Mutating a nanobody against PTS sugar transporter subunit IIA

The target is PTS sugar transporter subunit IIA from Corynebacterium: MIIHAPLSGTVTPLAQVPDPVFSAGMVGDGMAVTPPDDAETLHVVAPVSGRLVQVMPHAFAILTPEGPGILVHVGLDTVELEGRGFATHKAKGDQVAAGEEVITVTAGVVREAELSLVCPVVVMDAAGTAIARRADADAAIDSGELLFELS

The starting binder is a nanobody, numbered sequentially along its chain: QVQLQESGGGLVQAGDSLRLSCAASGRTFGNLLFGWFRQAPGKEREFVAASNNAPRYADSVKGRFTISRNNAKNTVYLQMNSLKPEDTAVYYCVAPEGFTTDDGVPIYDKSYWGQGTQVTVSS

All structures and outcomes here are computed predictions, not laboratory measurements.

The first candidate is F99Y+D102H, in the binder's CDR3. Phe99 lies against the target's Gln54 and Met56, while Asp102 grazes its Lys92. Predicted binding holds steady versus the starting design, which remains the parent, the design on which further mutations are made. Tyr99 keeps only the Met56 contact and His102 finds no lasting partner, so neither new polar group seems to add anything.

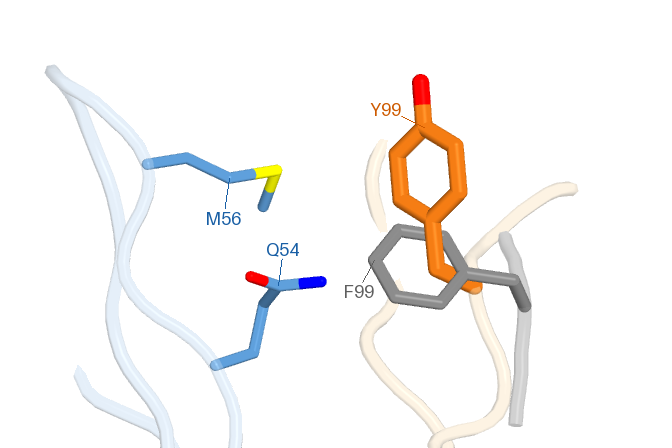
F99Y beside target Gln54 and Met56, with the old side chain gray, the new one orange and target residues blue. In every panel, a dashed line is a polar contact in that particular model; the text goes by what most predictions agree on, which may be fewer bonds.

V94L lengthens a CDR3 side chain that rests on target Met26. With this mutation included, the binder is expected to track the parent closely, and Val94 stays. Leu94 reaches target Val21 as well as Met26, suggesting that this nonpolar patch has room for an extra carbon but little use for it.

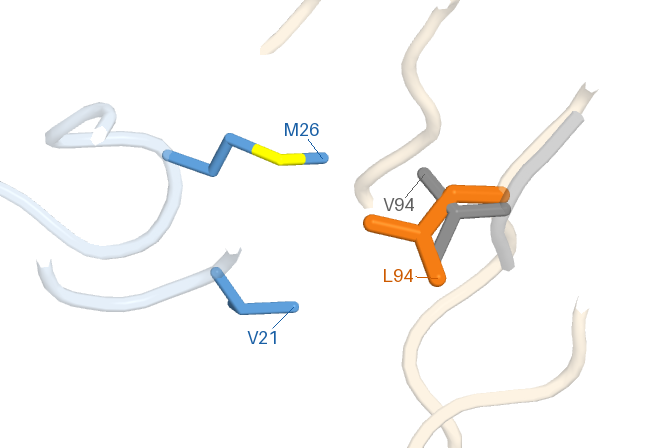
V94L with target Val21 and Met26.

P96V replaces a CDR3 proline that sits against target Val21 and Met26. The mutant is predicted to bind more avidly and becomes the parent. Val96 contacts Val21, and binder Asp102 gains a salt bridge to target Lys92, although binder Tyr108 loses touch with Val21 and Phe22. Removing proline's backbone constraint may let the loop settle more comfortably.

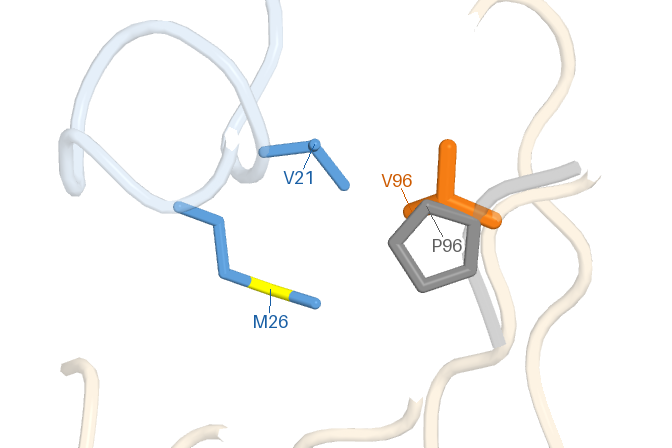
P96V with target Val21 and Met26.

D103E extends a CDR3 aspartate that forms a salt bridge with target Arg51 and leans on Val53 and Leu63. Computed binding is essentially unchanged, and the parent is kept. Glu103 retains all these partners, while the bridge from binder Asp102 to Lys92 disappears. The site apparently accepts an acid of either length.

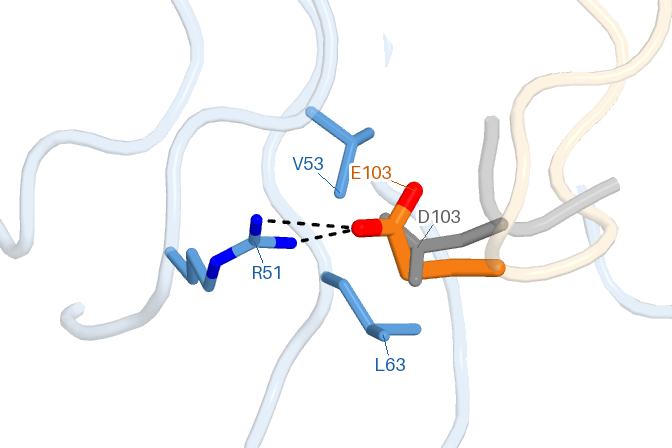
D103E among target Arg51, Val53 and Leu63.

N53R+D103E pairs the same extension with a change to CDR2 Asn53, which touches target Ala126. With both in place, predicted binding stays close to the parent's, and neither is adopted. Binder Arg53 still meets Ala126, but Glu103 now contacts only target Val53. The salt bridge to Arg51 thus seems dispensable, at least in this combination.

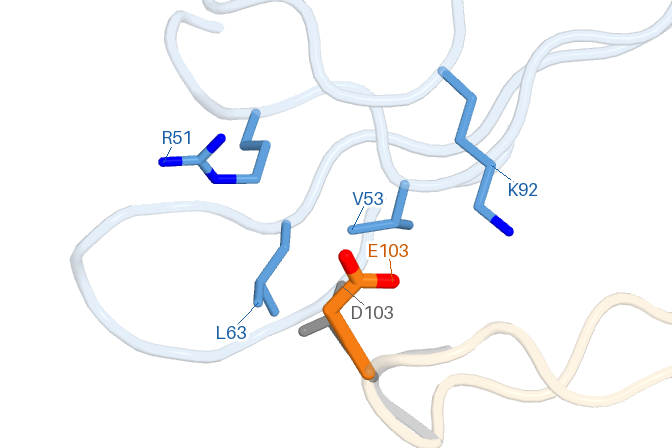
D103E with target Arg51, Val53, Leu63 and Lys92.

K110R exchanges one positive residue for another in CDR3, where Lys110 just brushes target Val79. The mutant is expected to bind much as the parent does, and is set aside. Arg110 lies more fully against Val79 and binder Pro106 meets target Met124, but the Asp102 bridge to Lys92 is lost. These small changes may cancel.

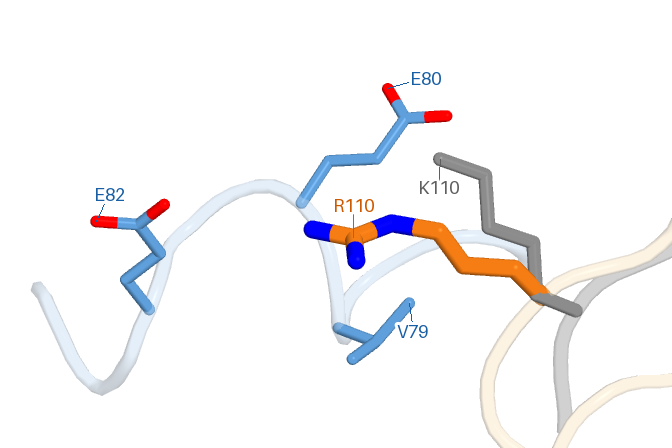
K110R near target Val79, Glu80 and Glu82.

D109L+S111D moves a negative charge along CDR3. Asp109 hydrogen-bonds to target His58 and His73 and contacts Val79, while Ser111 skims target Val21. Modelled binding improves, and this candidate becomes the parent. Leu109 lightly touches target Met56 and Val79, and Asp111 rests on Val21, close to the like charges of target Asp19 and Asp77. Binder Val105 and Pro106 gain packing across target Leu63, Gly69 and Met124. That packing, or no longer having to strip water from Asp109, may outweigh the lost hydrogen bonds, but neither mutation is tested alone.

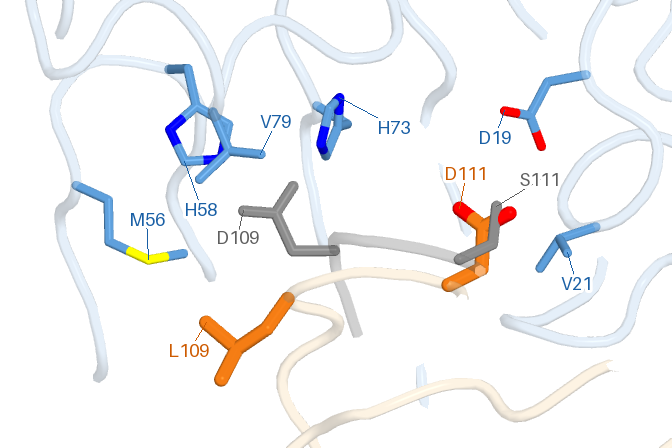
D109L+S111D with target Asp19, Val21, Met56, His58, His73 and Val79.

F99L removes the aromatic ring that, in this parent, lies against target Gln54. With leucine there, the candidate is predicted to outbind the parent and takes its place. Leu99 only grazes Gln54, and binder Val105 loses its contact with target Gly69. The contacts do not explain the gain.

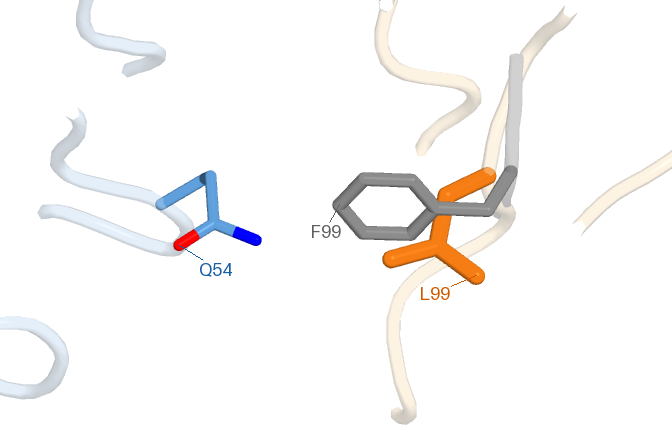
F99L beside target Gln54.

Y108S shortens a CDR3 tyrosine nestled against target Phe22, Val27 and His73. The mutant is predicted to bind far less avidly than the parent and is dropped. Ser108 scarcely reaches target His58 and Val79, the nanobody shifts on the target, and binder Asp103 loses its bridge to Arg51. The large ring probably anchors the loop by covering a mostly nonpolar surface that serine cannot span.

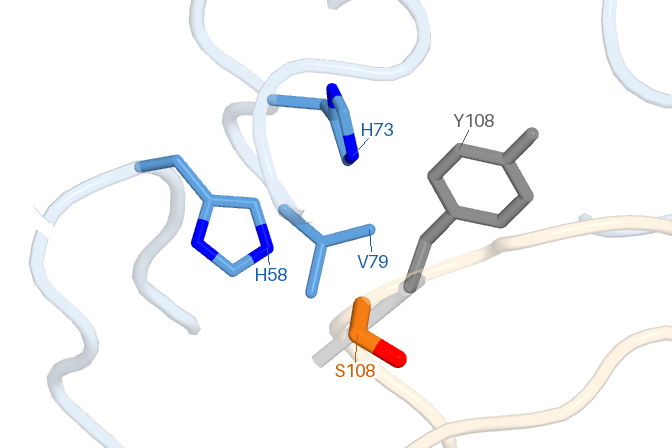
Y108S with target His58, His73 and Val79, the old binder laid onto the new pose.

P106L replaces the CDR3 proline resting on target Met124. Predicted binding deteriorates, so Pro106 stays. Leu106 makes only glancing contact with Met124, although binder Val105 now reaches that residue. In contrast to position 96, this part of the loop may benefit from proline's rigidity.

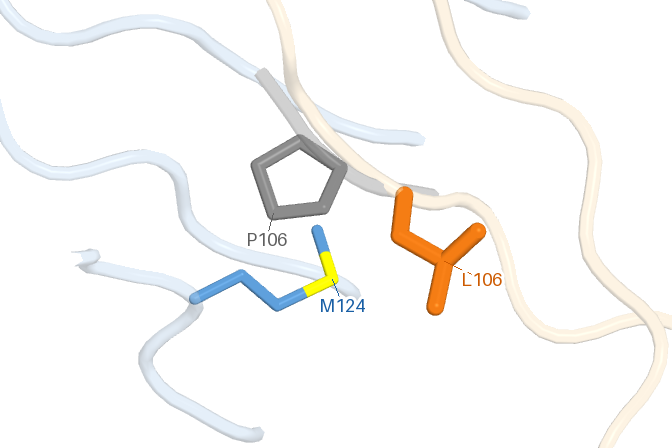
P106L beside target Met124.

R56M alters a CDR2 arginine that hydrogen-bonds to the backbone of target Ala24. With methionine included, the binder is expected to match the parent, which is retained. Met56 of the binder loses the bond and merely brushes target Ala24 and Gly25. The bond seems to be worth little, perhaps because water can replace it.

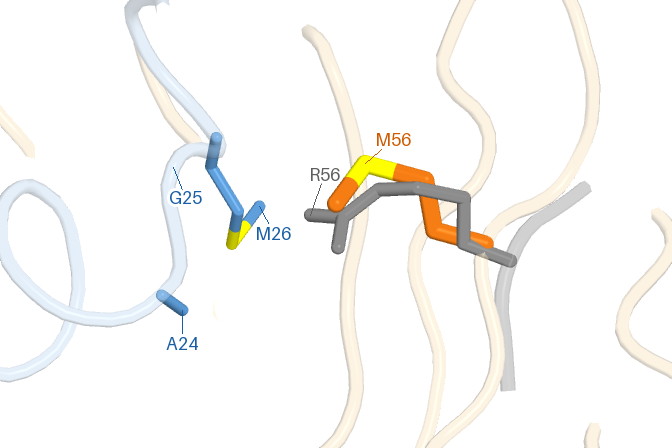
R56M near target Ala24, Gly25 and Met26.

L99I+D103H changes binder Leu99, in light contact with target Gln54, and Asp103, which pairs with target Arg51 and touches Val53 and Leu63. The mutant is computed to bind less avidly and is not kept. Ile99 skims target Gln54 and Met56, His103 holds only Leu63, and binder Val105 leaves Val53. Losing both the charge pair and the nearby packing is a plausible cause, though isoleucine may share responsibility.

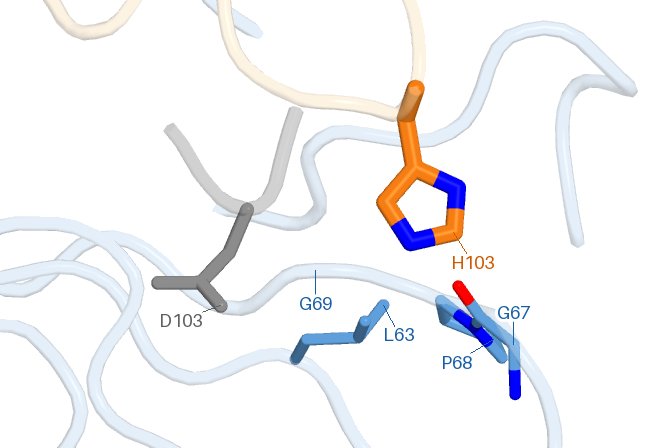
D103H with target Leu63, Gly67, Pro68 and Gly69, the old binder laid onto the new pose.

G35L+L99W+T101D+V105I spans CDR1 and CDR3. Gly35 and Leu99 make faint contact with target Met26 and Gln54 respectively, while Thr101 and Val105 lie against target Val53. Predicted binding deteriorates sharply, and the parent stands. The candidate cannot be placed reliably on the target, so its contacts are unknown. Added bulk or a charge beside nonpolar Val53 could be at fault, but no single mutation can be blamed.

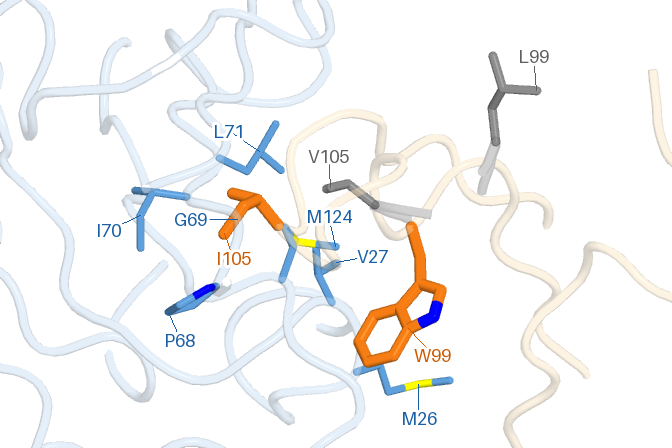
V105I and L99W laid onto the earlier design's pose, with target Met26, Val27, Pro68 through Leu71, and Met124.

D103E+I107V lengthens the acid facing target Arg51 and trims CDR3 Ile107, which contacts target Gln54 and Ala61. With this pair, the candidate is expected to outbind the parent, and both mutations are carried forward. Glu103 and Val107 keep their predecessors' partners, while binder Pro106 leaves Met124, so the contacts offer no clear explanation. D103E alone is neutral in an earlier parent, which points tentatively to I107V or to the combination.

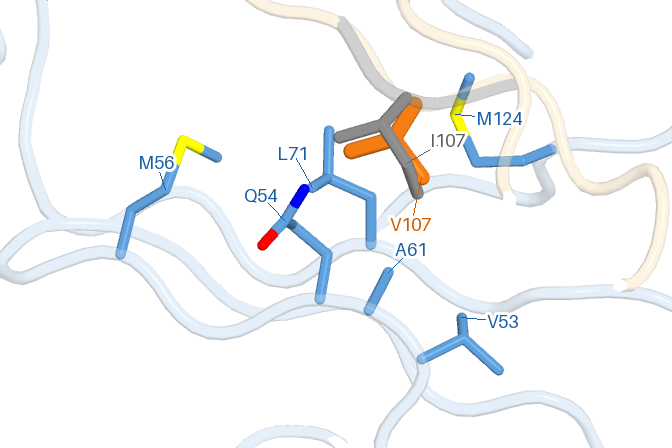
I107V with target Val53, Gln54, Met56, Ala61, Leu71 and Met124.

N53T+G98T+V105L+K110R alters CDR2 and CDR3. Binder Asn53 hydrogen-bonds to the backbone of target Ala126, Val105 touches target Val53, and Gly98 and Lys110 have no stable partners. The mutant is predicted to bind more avidly and becomes the parent. Leu105 spreads over target Leu63, Gly69 and Met124, whereas Thr53 and Thr98 make no persistent contact and Arg110 only grazes Val79. A better fit of leucine to this nonpolar surface is a reasonable inference, though no candidate isolates it.

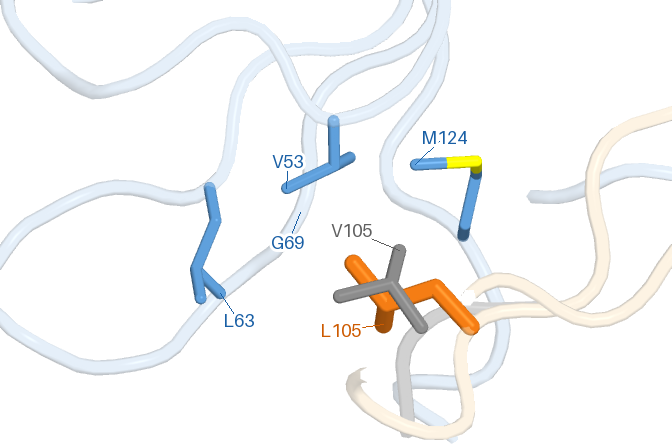
V105L among target Val53, Leu63, Gly69 and Met124.

R56Y+T101V+L109P+D111E reaches across the interface. Binder Arg56 bonds to the backbone of target Ala24, while Thr101, Leu109 and Asp111 rest on target Val53, Met56 and Val21 respectively. Modelled binding falls far below the parent's, and the candidate is discarded. Tyr56 bonds to the target backbone from Ala24 to Met26, Val101 moves to Leu63, Pro109 meets Val27 and Leu71, and Glu111 stays on Val21 near Asp19. The nanobody sits differently, and its Glu103 loses Arg51 and Val53. A proline next to Tyr108 may distort CDR3, but the other mutations could also contribute.

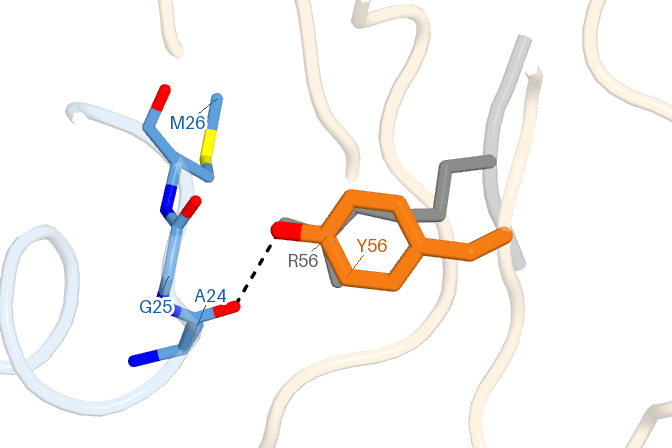
R56Y near target Ala24, Gly25 and Met26.

R56L puts a branched nonpolar residue in place of the arginine bonded to the backbone of target Ala24. With it, the binder is predicted to track the parent closely, and Arg56 stays. Leu56 just reaches target Gly25, and binder Asn52 gains a hydrogen bond to the backbone of Met26. As with methionine, the arginine's bond appears expendable.

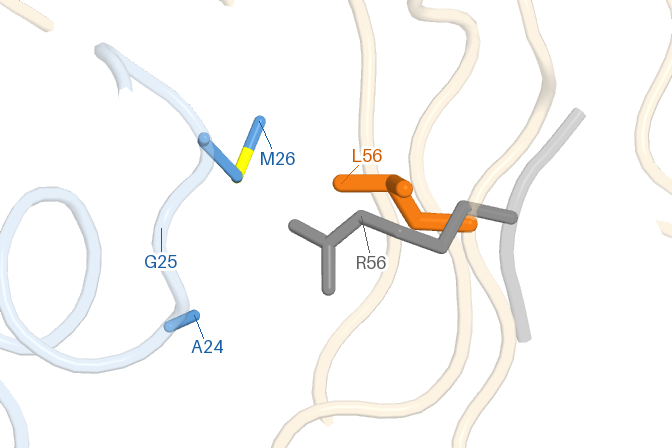
R56L near target Ala24, Gly25 and Met26.

The best design overall carries N53T+P96V+G98T+F99L+D103E+V105L+I107V+D109L+K110R+S111D. It is predicted to bind far better than the starting nanobody, through a confidently modelled interface.

Its sequence is: QVQLQESGGGLVQAGDSLRLSCAASGRTFGNLLFGWFRQAPGKEREFVAASNTAPRYADSVKGRFTISRNNAKNTVYLQMNSLKPEDTAVYYCVAVETLTTDEGLPVYLRDYWGQGTQVTVSS

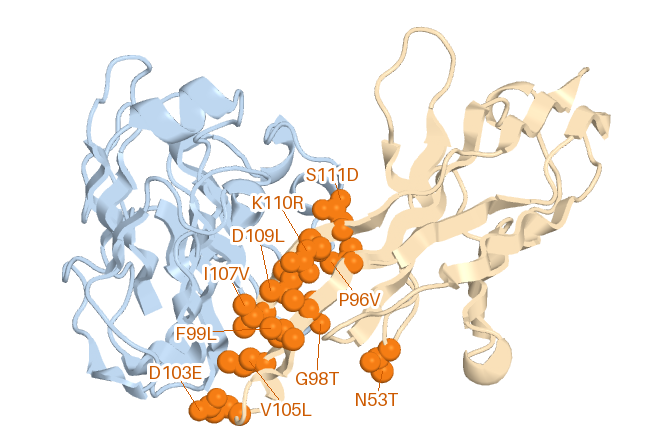
The whole final complex, with the target pale blue, the binder pale orange and side chains that differ from the start as orange spheres.

The predictions favor a largely nonpolar grip on this target. Its Pro20, Val21, Ala24 and Met26 are covered by the binder's Leu33, Phe37, Phe47, Ala50, Val94, Val96 and Trp113, so the framework shares the work with the loops. Most of these positions go untested, but valine is preferred to proline at 96. The clearest single anchor is Tyr108, whose ring lies against target Phe22, Val27 and His73.

Along the target's strands, the favored CDR3 offers medium-sized aliphatic side chains: Leu105 on Leu63 and nearby Gly69 and Met124, Val107 on Gln54, and Leu109 on Met56, although each arrives together with other mutations. It also has leucine at 99, proline at 106, threonine at 101 against target Val53, and an acid at 103 facing Arg51. Binder position 56 tolerates methionine or leucine, and 110 accepts lysine or arginine.

The predictions argue against shrinking Tyr108 to serine or exchanging Pro106 for leucine. Less certainly, because they appear only in combinations, they disfavor histidine at 103, proline at 109, a charge at 101 and added bulk at 35 or 99. On the whole, they favor a well-seated, closely packed CDR3 over additional hydrogen bonds.